Engineer: What surface does the binder cover on this target, the small-conductance mechanosensitive channel from Eubacteriales, or possibly one domain of it?

Target: MEPLFNELVKILNEQCSVVQKQLKASEAQNQALRDLDMQLLNQAVQQLEQQSITMKELDKQRETIQQQLGATVSDILPKAPFEIQLKLKEIQRQLKGDFQRISQLNEINKVLTMRAAQVNEVILNIFKTGGSSSTYRDSGAIQQKGRPAGILNKTV

Starting binder, a 68-residue minibinder: SEFKAHQAEEALIKAFEAKQSLAKDDDGDDPEELIELLKEIIKAVVKILQKLYDFQEKYIFEKFLKNF

Co-folded model of the target and the binder:
Amino acid sequence: MEPLFNELVKILNEQCSVVQKQLKASEAQNQALRDLDMQLLNQAVQQLEQQSITMKELDKQRETIQQQLGATVSDILPKAPFEIQLKLKEIQRQLKGDFQRISQLNEINKVLTMRAAQVNEVILNIFKTGGSSSTYRDSGAIQQKGRPAGILNKTV
Amino acid sequence: SEFKAHQAEEALIKAFEAKQSLAKDDDGDDPEELIELLKEIIKAVVKILQKLYDFQEKYIFEKFLKNF
């Protein structure tokens, strides 16, 4: 009984660490979407996949331990030693807080993803029109075939 | 239903390469064809990112916290 409680706390602490890495990757996604930084976005997505695989493995281990204890965490709390109860409550607080922050970032990143796609479609339509219309030549230097300066002047 | 980074990486690399080709303004390329390719790649990237957001929300909240 005591070894199973200690192992549960160990797995849950490892899950806390993974969630923190997921949170940082979601923050990097937010930054990448605001900056239109495809390299940073790719790095953040790869980190999220890596952490999601790790989390899935830890979650299976947690489920196995909880099945051996015959209970969910809510059922375990009144049966566990007091020091284990304190650890589990703090872990629950940390995980809930971090997941709430990730959910907030996901909501923002969903909107930023859609807006970035819409802006890119508008810009691409301008290139399509500018490549075949009179806006193509609105400067003495031919305006580089009508492409908006914002697209050409965006740094990588 | 599982998110896989290789799908996102492939779409993002294609988007970057197409953007680079469009910025070159090469007379040998068909800009209308390249523009339509970019639109398709952007749609694919959006779909992959939406799957990622949905995966995180459903996996973390419904499977993990509900059982916790």
């Amino acid at each position: 009984m005591e070894p199973l409680f200690n192992e549960l706390v160990k797995i849950l602490n490892e899950q806390c660490s993974v969630v923190q890495k997921q949170l940082k990757a979601s923050e990097a996604q937010n930054q990448a979407l605001r900056d239109l930084d495809m390299q940073l976005l790719n790095q953040a997505v790869q980190q999220l996949e890596q952490q999601s695989i790790t989390m899935k493995e830890l979650d299976k281990q947690r489920e196995t331990i909880q099945q051996q204890l015959g209970a969910t965490v809510s059922d375990i709390l009144p049966k566990a030693p007091f020091e284990i109860q304190l650890k589990l409550k703090e872990i629950q607080r940390q995980l809930k807080g971090d997941f709430q922050r990730i959910s907030q970032l996901n909501e923002i990143n969903k909107v930023l993803t859609m807006r970035a796609a819409q802006v890119n479609e508008v810009i691409l339509n301008i290139f399509k029109t500018g490549g075949s219309s009179s806006t193509y030549r609105d400067s003495g230097a031919i305006q580089q075939k009508g492409r908006p300066a914002g697209i050409l002047n965006k740094t990588v | 239903s599982e998110f896989k980074a290789h799908q996102a990486e492939e779409a993002l690399i294609k988007a970057f390469e197409a953007k680079q080709s469009l910025a070159k303004d090469d007379d040998g390329d068909d800009p209308e064809e390249l523009i339509e390719l970019l639109k398709e790649i952007i749609k694919a990237v959006v779909k992959i990112l939406q799957k990622l957001y949905d995966f995180q929300e459903k996996y973390i909240f419904e499977k993990f916290l509900k059982n916790f």

Analyst: Its two helices lie along a long, largely helical face where hydrophobic side chains mix with polar and charged ones. Every structure and binding outcome here is computed, not measured.

Engineer: The first step is A15L, in the binder's first helix, where alanine only grazes target M38. Is the variant predicted to retain less affinity than the starting design?

Analyst: No, about the same. Leucine also just grazes M38, so the extra bulk seems to find nothing to fill. The start remains the current lead.

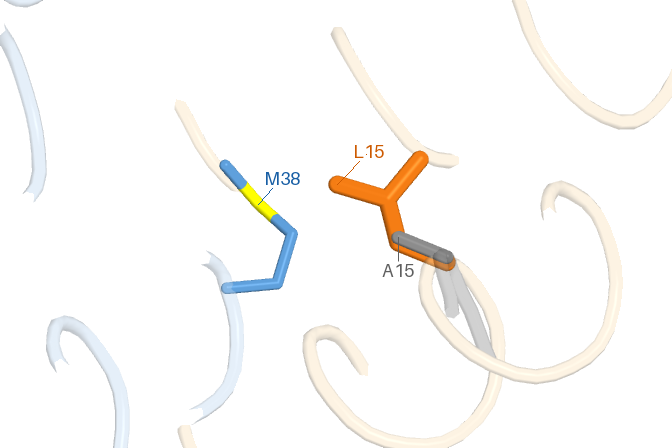
A15L beside target M38, with the old side chain in gray, the new one in orange and target residues in blue. Here and below, any dashes link polar atoms that lie close in one sampled model; the discussion ignores those that don't recur across predictions.

Engineer: E2F replaces a glutamate in the binder's opening loop that forms a salt bridge with target K56. Does predicted affinity fall or rise?

Analyst: It falls, and the mutation is dropped. The model cannot place this variant reliably, so there are no contacts to explain why.

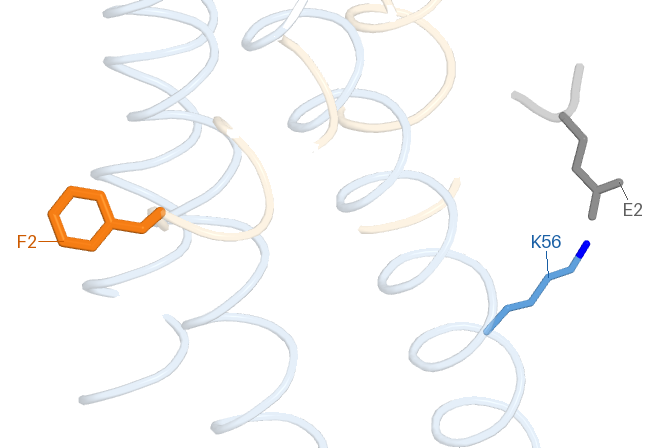
E2F near target K56, with the variant laid onto the earlier design's pose.

Engineer: E2P replaces that same glutamate, the partner of target K56. Does it push predicted affinity up or down?

Analyst: Up, making this the current lead. Proline has no lasting target contact, and binder D54 loses its salt bridge to target K110. However, binder S1, A5 and Y53 gain hydrogen bonds to target E49, Q46 and Q29, respectively. The K56 bridge appears dispensable, and proline may help by restricting the backbone, which phenylalanine cannot do in the same way.

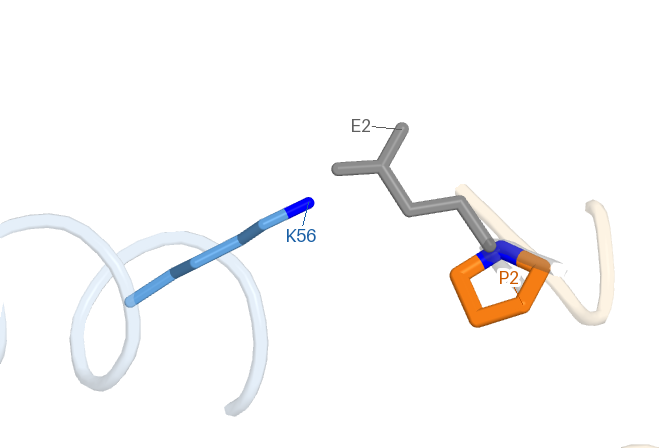
E2P near target K56.

Engineer: A8L changes a first-helix alanine that brushes target N42 and V45. Does it compromise recognition in the model?

Analyst: No, predicted recognition improves, and A8L joins the current lead. Leucine rests against V45. That hydrophobic contact plausibly outweighs losses elsewhere, which include binder A5's backbone hydrogen bonds.

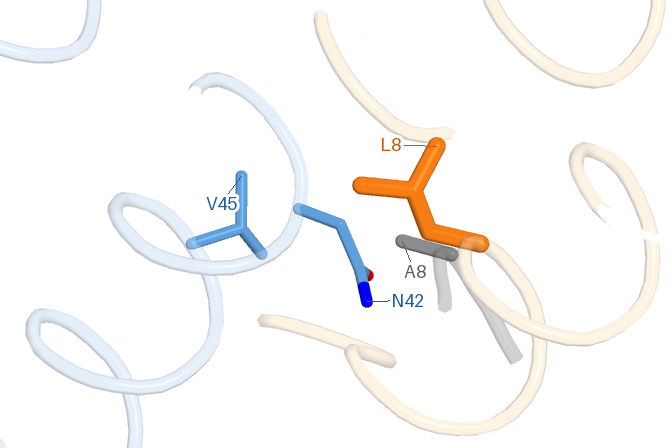
A8L with target N42 and V45.

Engineer: In the binder's second helix, I60 sits against target F99, I102 and S103. Is I60R expected to retain less affinity than the current lead?

Analyst: Yes, far less, so isoleucine stays. Arginine keeps only F99, the binder shifts, and its Y53 loses contacts with target N109 and T113. A long, charged side chain probably suits this mostly hydrophobic patch poorly.

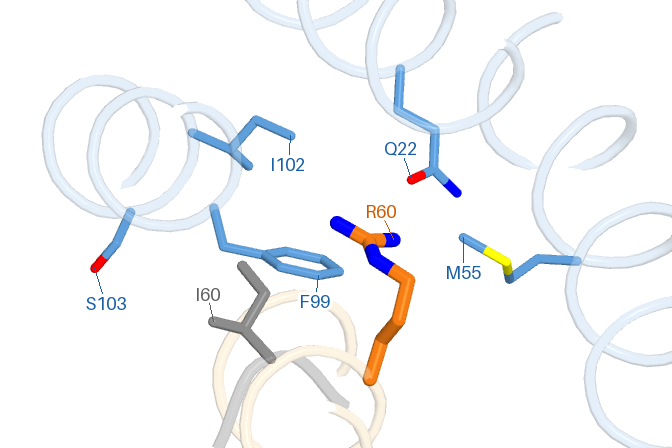
I60R with target F99, I102 and S103.

Engineer: The next step pairs I35L with Y53F, both in the second helix. I35 touches target L124, F127 and K128. Y53 lies against target Q29, N106, N109, K110 and T113, hydrogen-bonding to all but K110. Is that a predicted loss or gain?

Analyst: A large loss, and neither is kept. L35 reaches only F127, while F53 stays against N106, N109 and K110 without the hydrogen bonds. Both sites lose contacts, so this step cannot apportion the blame.

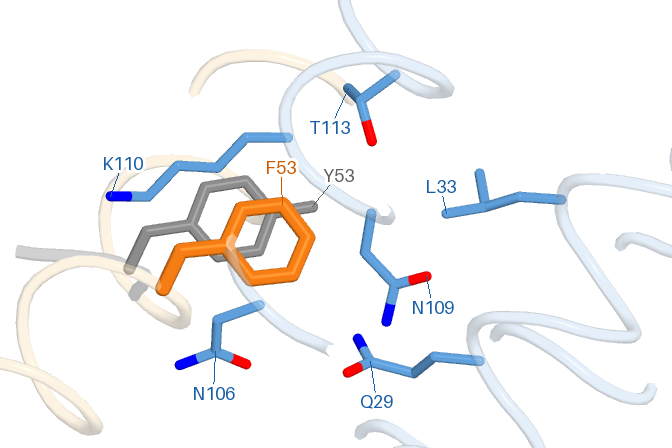
Y53F with target Q29, N106, N109, K110 and T113.

Engineer: Binder K63 touches target D59 and lies near the like-charged R62. Which way does K63R move computed affinity?

Analyst: Neither way, it seems, so lysine stays. Arginine forms a salt bridge with D59 but is still close to R62, which may offset the attraction.

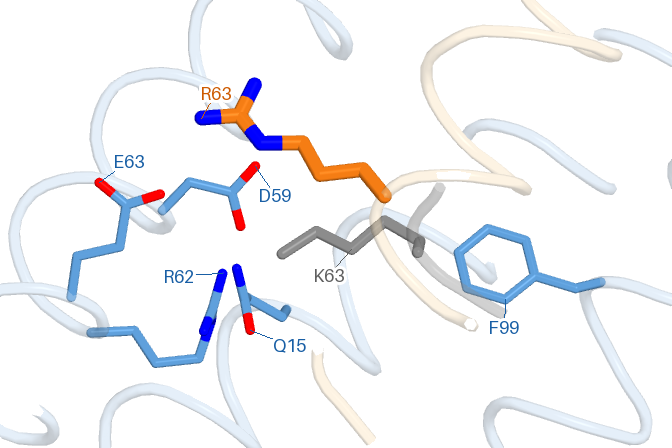
K63R with target D59 and R62.

Engineer: Now F3G with I42S. F3, in the opening loop, leans on target L48, E49 and S52, and I42, in the second helix, on target A117 and N120. Is predicted recognition compromised?

Analyst: No, it improves, and both enter the current lead. G3 hardly meets E49, but the backbones of binder K4 and A5 now hydrogen-bond to it. S42 hydrogen-bonds to target N120 and touches V156. Glycine may let the backbone approach, and serine may suit its polar neighbor, but neither can be credited alone.

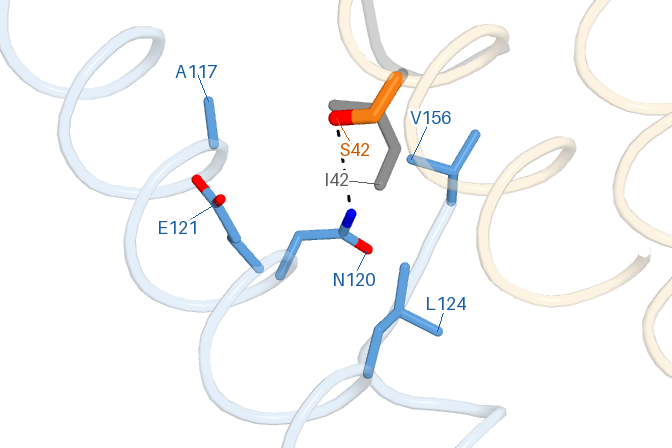
I42S with target A117, N120 and V156.

Engineer: L12V comes with K39P. Binder L12 contacts target M38 and N42. Binder K39 touches target E121 and L124, hydrogen-bonds to N125 and sits near the like-charged K128. Does the pair retain less predicted affinity?

Analyst: Yes, much less, and both are discarded. No dependable binding arrangement emerges. Proline could disrupt the second helix and valine shortens a hydrophobic contact in the first, so either might be responsible.

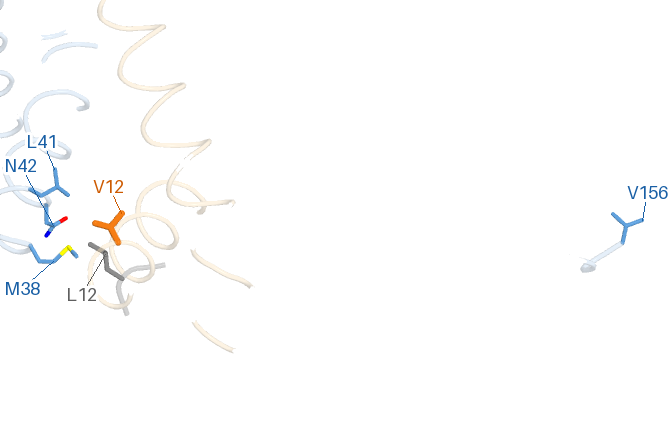
L12V with target M38 and N42.

Engineer: K4R and K19N are both in the first helix. K4's backbone hydrogen-bonds to target E49, while K19 hydrogen-bonds to the backbone of target L152, T155 and V156. Does the model expect a loss or a gain?

Analyst: A large loss, so both lysines stay. R4 preserves the E49 bond. N19 keeps the L152 bond but trades T155 and V156 for R147 and N153. Lysine's reach to the target's tail may matter, although K19N is not isolated here.

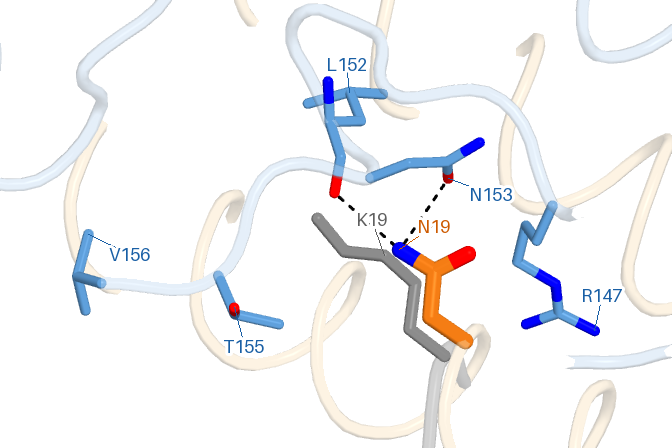
K19N with target R147, L152, N153, T155 and V156.

Engineer: Y53F is now paired with K63N. Y53 touches target Q29 and K110 and hydrogen-bonds to N106, N109 and T113, while K63 now only skims target D59. Does predicted affinity go up or down?

Analyst: Neither, apparently, and the current lead stands. F53 rests against Q29, N109 and K110, and N63 lightly brushes target M55, D59 and F99. Unless the mutations offset each other, the tyrosine's hydrogen bonds contribute little.

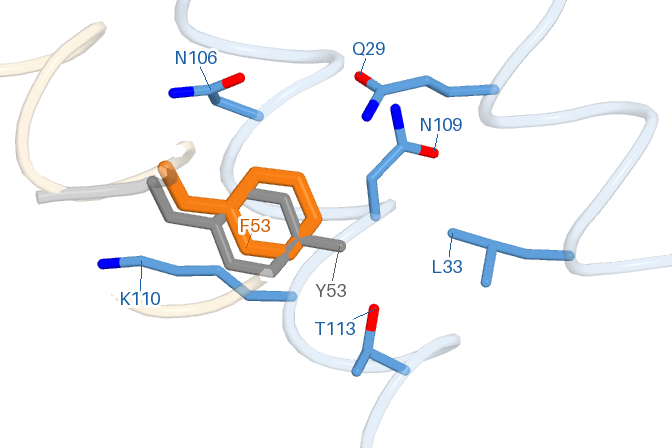
Y53F with target Q29, N106, N109, K110 and T113.

Engineer: L52H changes a second-helix leucine that touches target V45. Does modelled recognition suffer?

Analyst: No, it improves, and this becomes the current lead. Histidine keeps V45, adds L48 and hydrogen-bonds to target Q29. Binder Y59 also gains a hydrogen bond to target Q22, though some first-helix contacts slip. A ring with polar nitrogens likely suits this boundary between hydrophobic and polar surface.

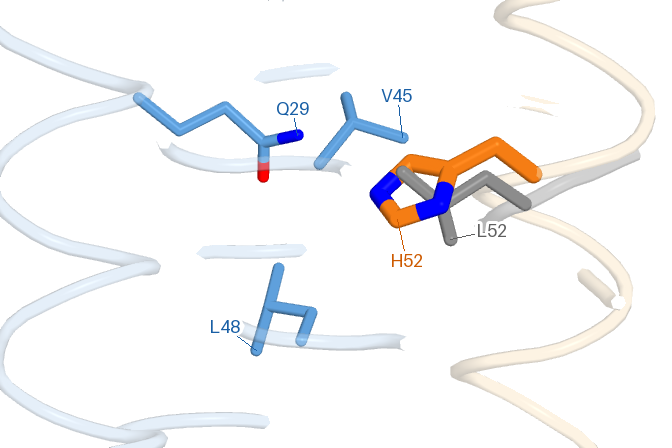
L52H with target Q29, V45 and L48.

Engineer: Take Y53F alone. The tyrosine now lies against target N106, N109, K110 and T113, hydrogen-bonding to T113 and, through its backbone, to N106. Is less affinity retained in the prediction?

Analyst: No, about the same, and tyrosine stays. Phenylalanine loses T113 but keeps the rest, and binder D54 regains its bridge to K110. The hydroxyl looks optional. That casts suspicion on I35L in the earlier pair, though the surrounding design differed.

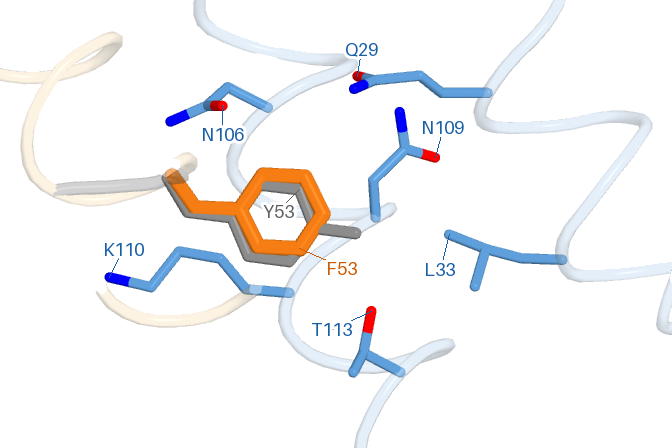
Y53F with target N106, N109, K110 and T113.

Engineer: Y53N replaces the same ring, lying along target N106 to T113, with a small amide. Does expected affinity drop or climb?

Analyst: It drops sharply, and the mutation is rejected. The model finds no convincing placement. Since phenylalanine is tolerated, the ring's broad contact probably matters more than the ability to hydrogen-bond.

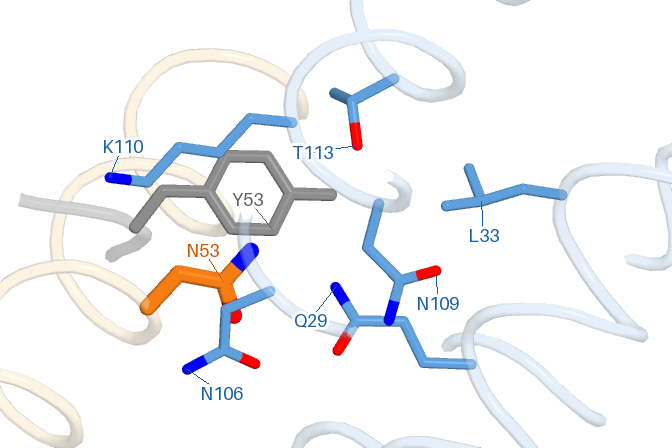
Y53N with target N106, N109, K110 and T113.

Engineer: I60V trims the isoleucine against target F99, I102 and S103. Up or down for predicted affinity?

Analyst: Neither, so it is not adopted. Valine keeps only F99, just as arginine does, yet without the penalty. That suggests a compact hydrophobic side chain matters more than reaching I102 and S103.

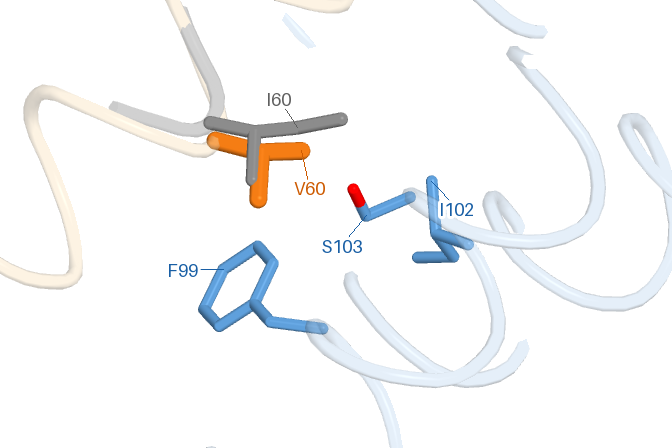
I60V with target F99, I102 and S103.

Engineer: Next is G3H with Y53N. Binder G3's backbone hydrogen-bonds to target E49, and Y53 covers target N106, N109, K110 and T113. Is recognition predicted to be compromised?

Analyst: Yes, severely, and neither is carried forward. The binder has no trustworthy modelled position. Y53N does that by itself, so this says little about G3H.

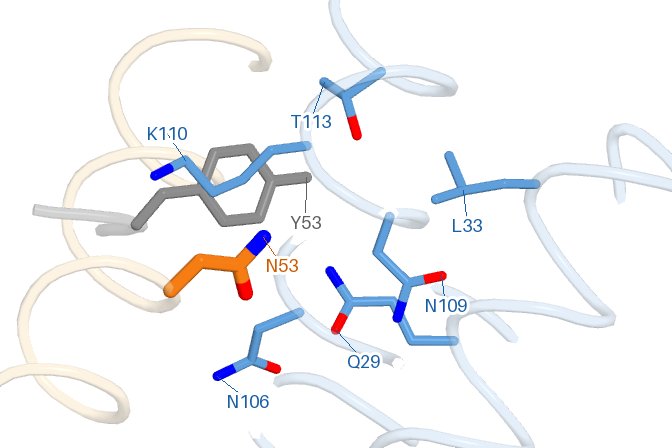
Y53N with target N106, N109, K110 and T113.

Engineer: L22Y changes a first-helix leucine that currently has no consistent target contact. Does the variant hold less predicted affinity?

Analyst: No, roughly the same, and leucine stays. Tyrosine reaches target F127, but binder E57 loses its salt bridge to target K110, among other shifts. The gains and losses may cancel.

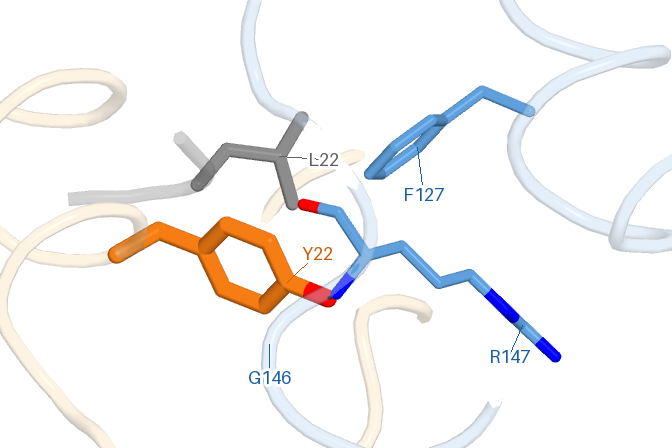
L22Y with target F127 and R147.

Engineer: K24Y is in the loop between the binder's helices, where lysine makes no regular contact with the target. A computed loss or gain?

Analyst: Neither, and the current lead is unchanged. Tyrosine finds no stable partner either, so this position probably contributes little to the interface.

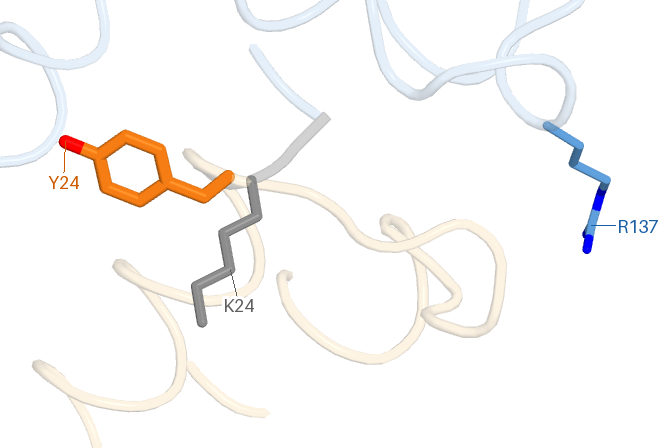
K24Y with target R137.

Engineer: Q50S and I60S are both in the second helix. Q50 grazes target K110, T113 and M114, and I60 contacts target F99, I102 and S103. Which way do they push predicted affinity?

Analyst: Far down, and both are dropped. The model cannot settle on a bound arrangement. Losing hydrophobic contact with F99 would fit the other results at binder position 60, but Q50S could contribute.

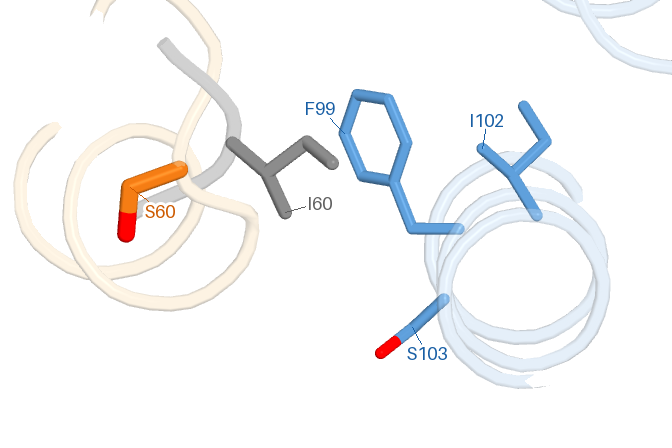
I60S with target F99, I102 and S103.

Engineer: Which design is best overall?

Analyst: The one carrying E2P, F3G, A8L, I42S and L52H. It is predicted to bind far better than the start, with a confidently modelled interface.

Final binder: SPGKAHQLEEALIKAFEAKQSLAKDDDGDDPEELIELLKEISKAVVKILQKHYDFQEKYIFEKFLKNF

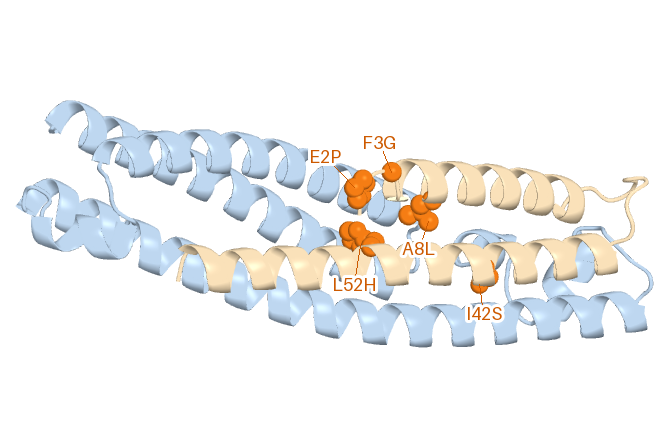
The whole final complex, with the target in pale blue, the binder in pale orange and side chains that differ from the start as orange spheres.

Engineer: What does this target want from a binder?

Analyst: Along the binder's second helix, the predictions favor an aromatic ring at 53 against target N106, N109 and K110, and isoleucine or valine at 60 against target F99. They favor histidine at 52, between target Q29 and the hydrophobic V45 and L48. Near the binder's beginning, they prefer proline at 2 and leucine at 8, beside target N42 and V45. Glycine at 3, near target E49, and serine at 42, bonded to target N120, are supported as a pair.

Binder L12, K19, I35 and K39 look worth preserving, though each is changed only alongside another mutation. The predictions argue against phenylalanine at 2, asparagine at 53 and arginine at 60, and less certainly against serine at 60 or proline within the second helix. Extra bulk at 15, 22 or 24, or arginine at 63, brings no predicted benefit.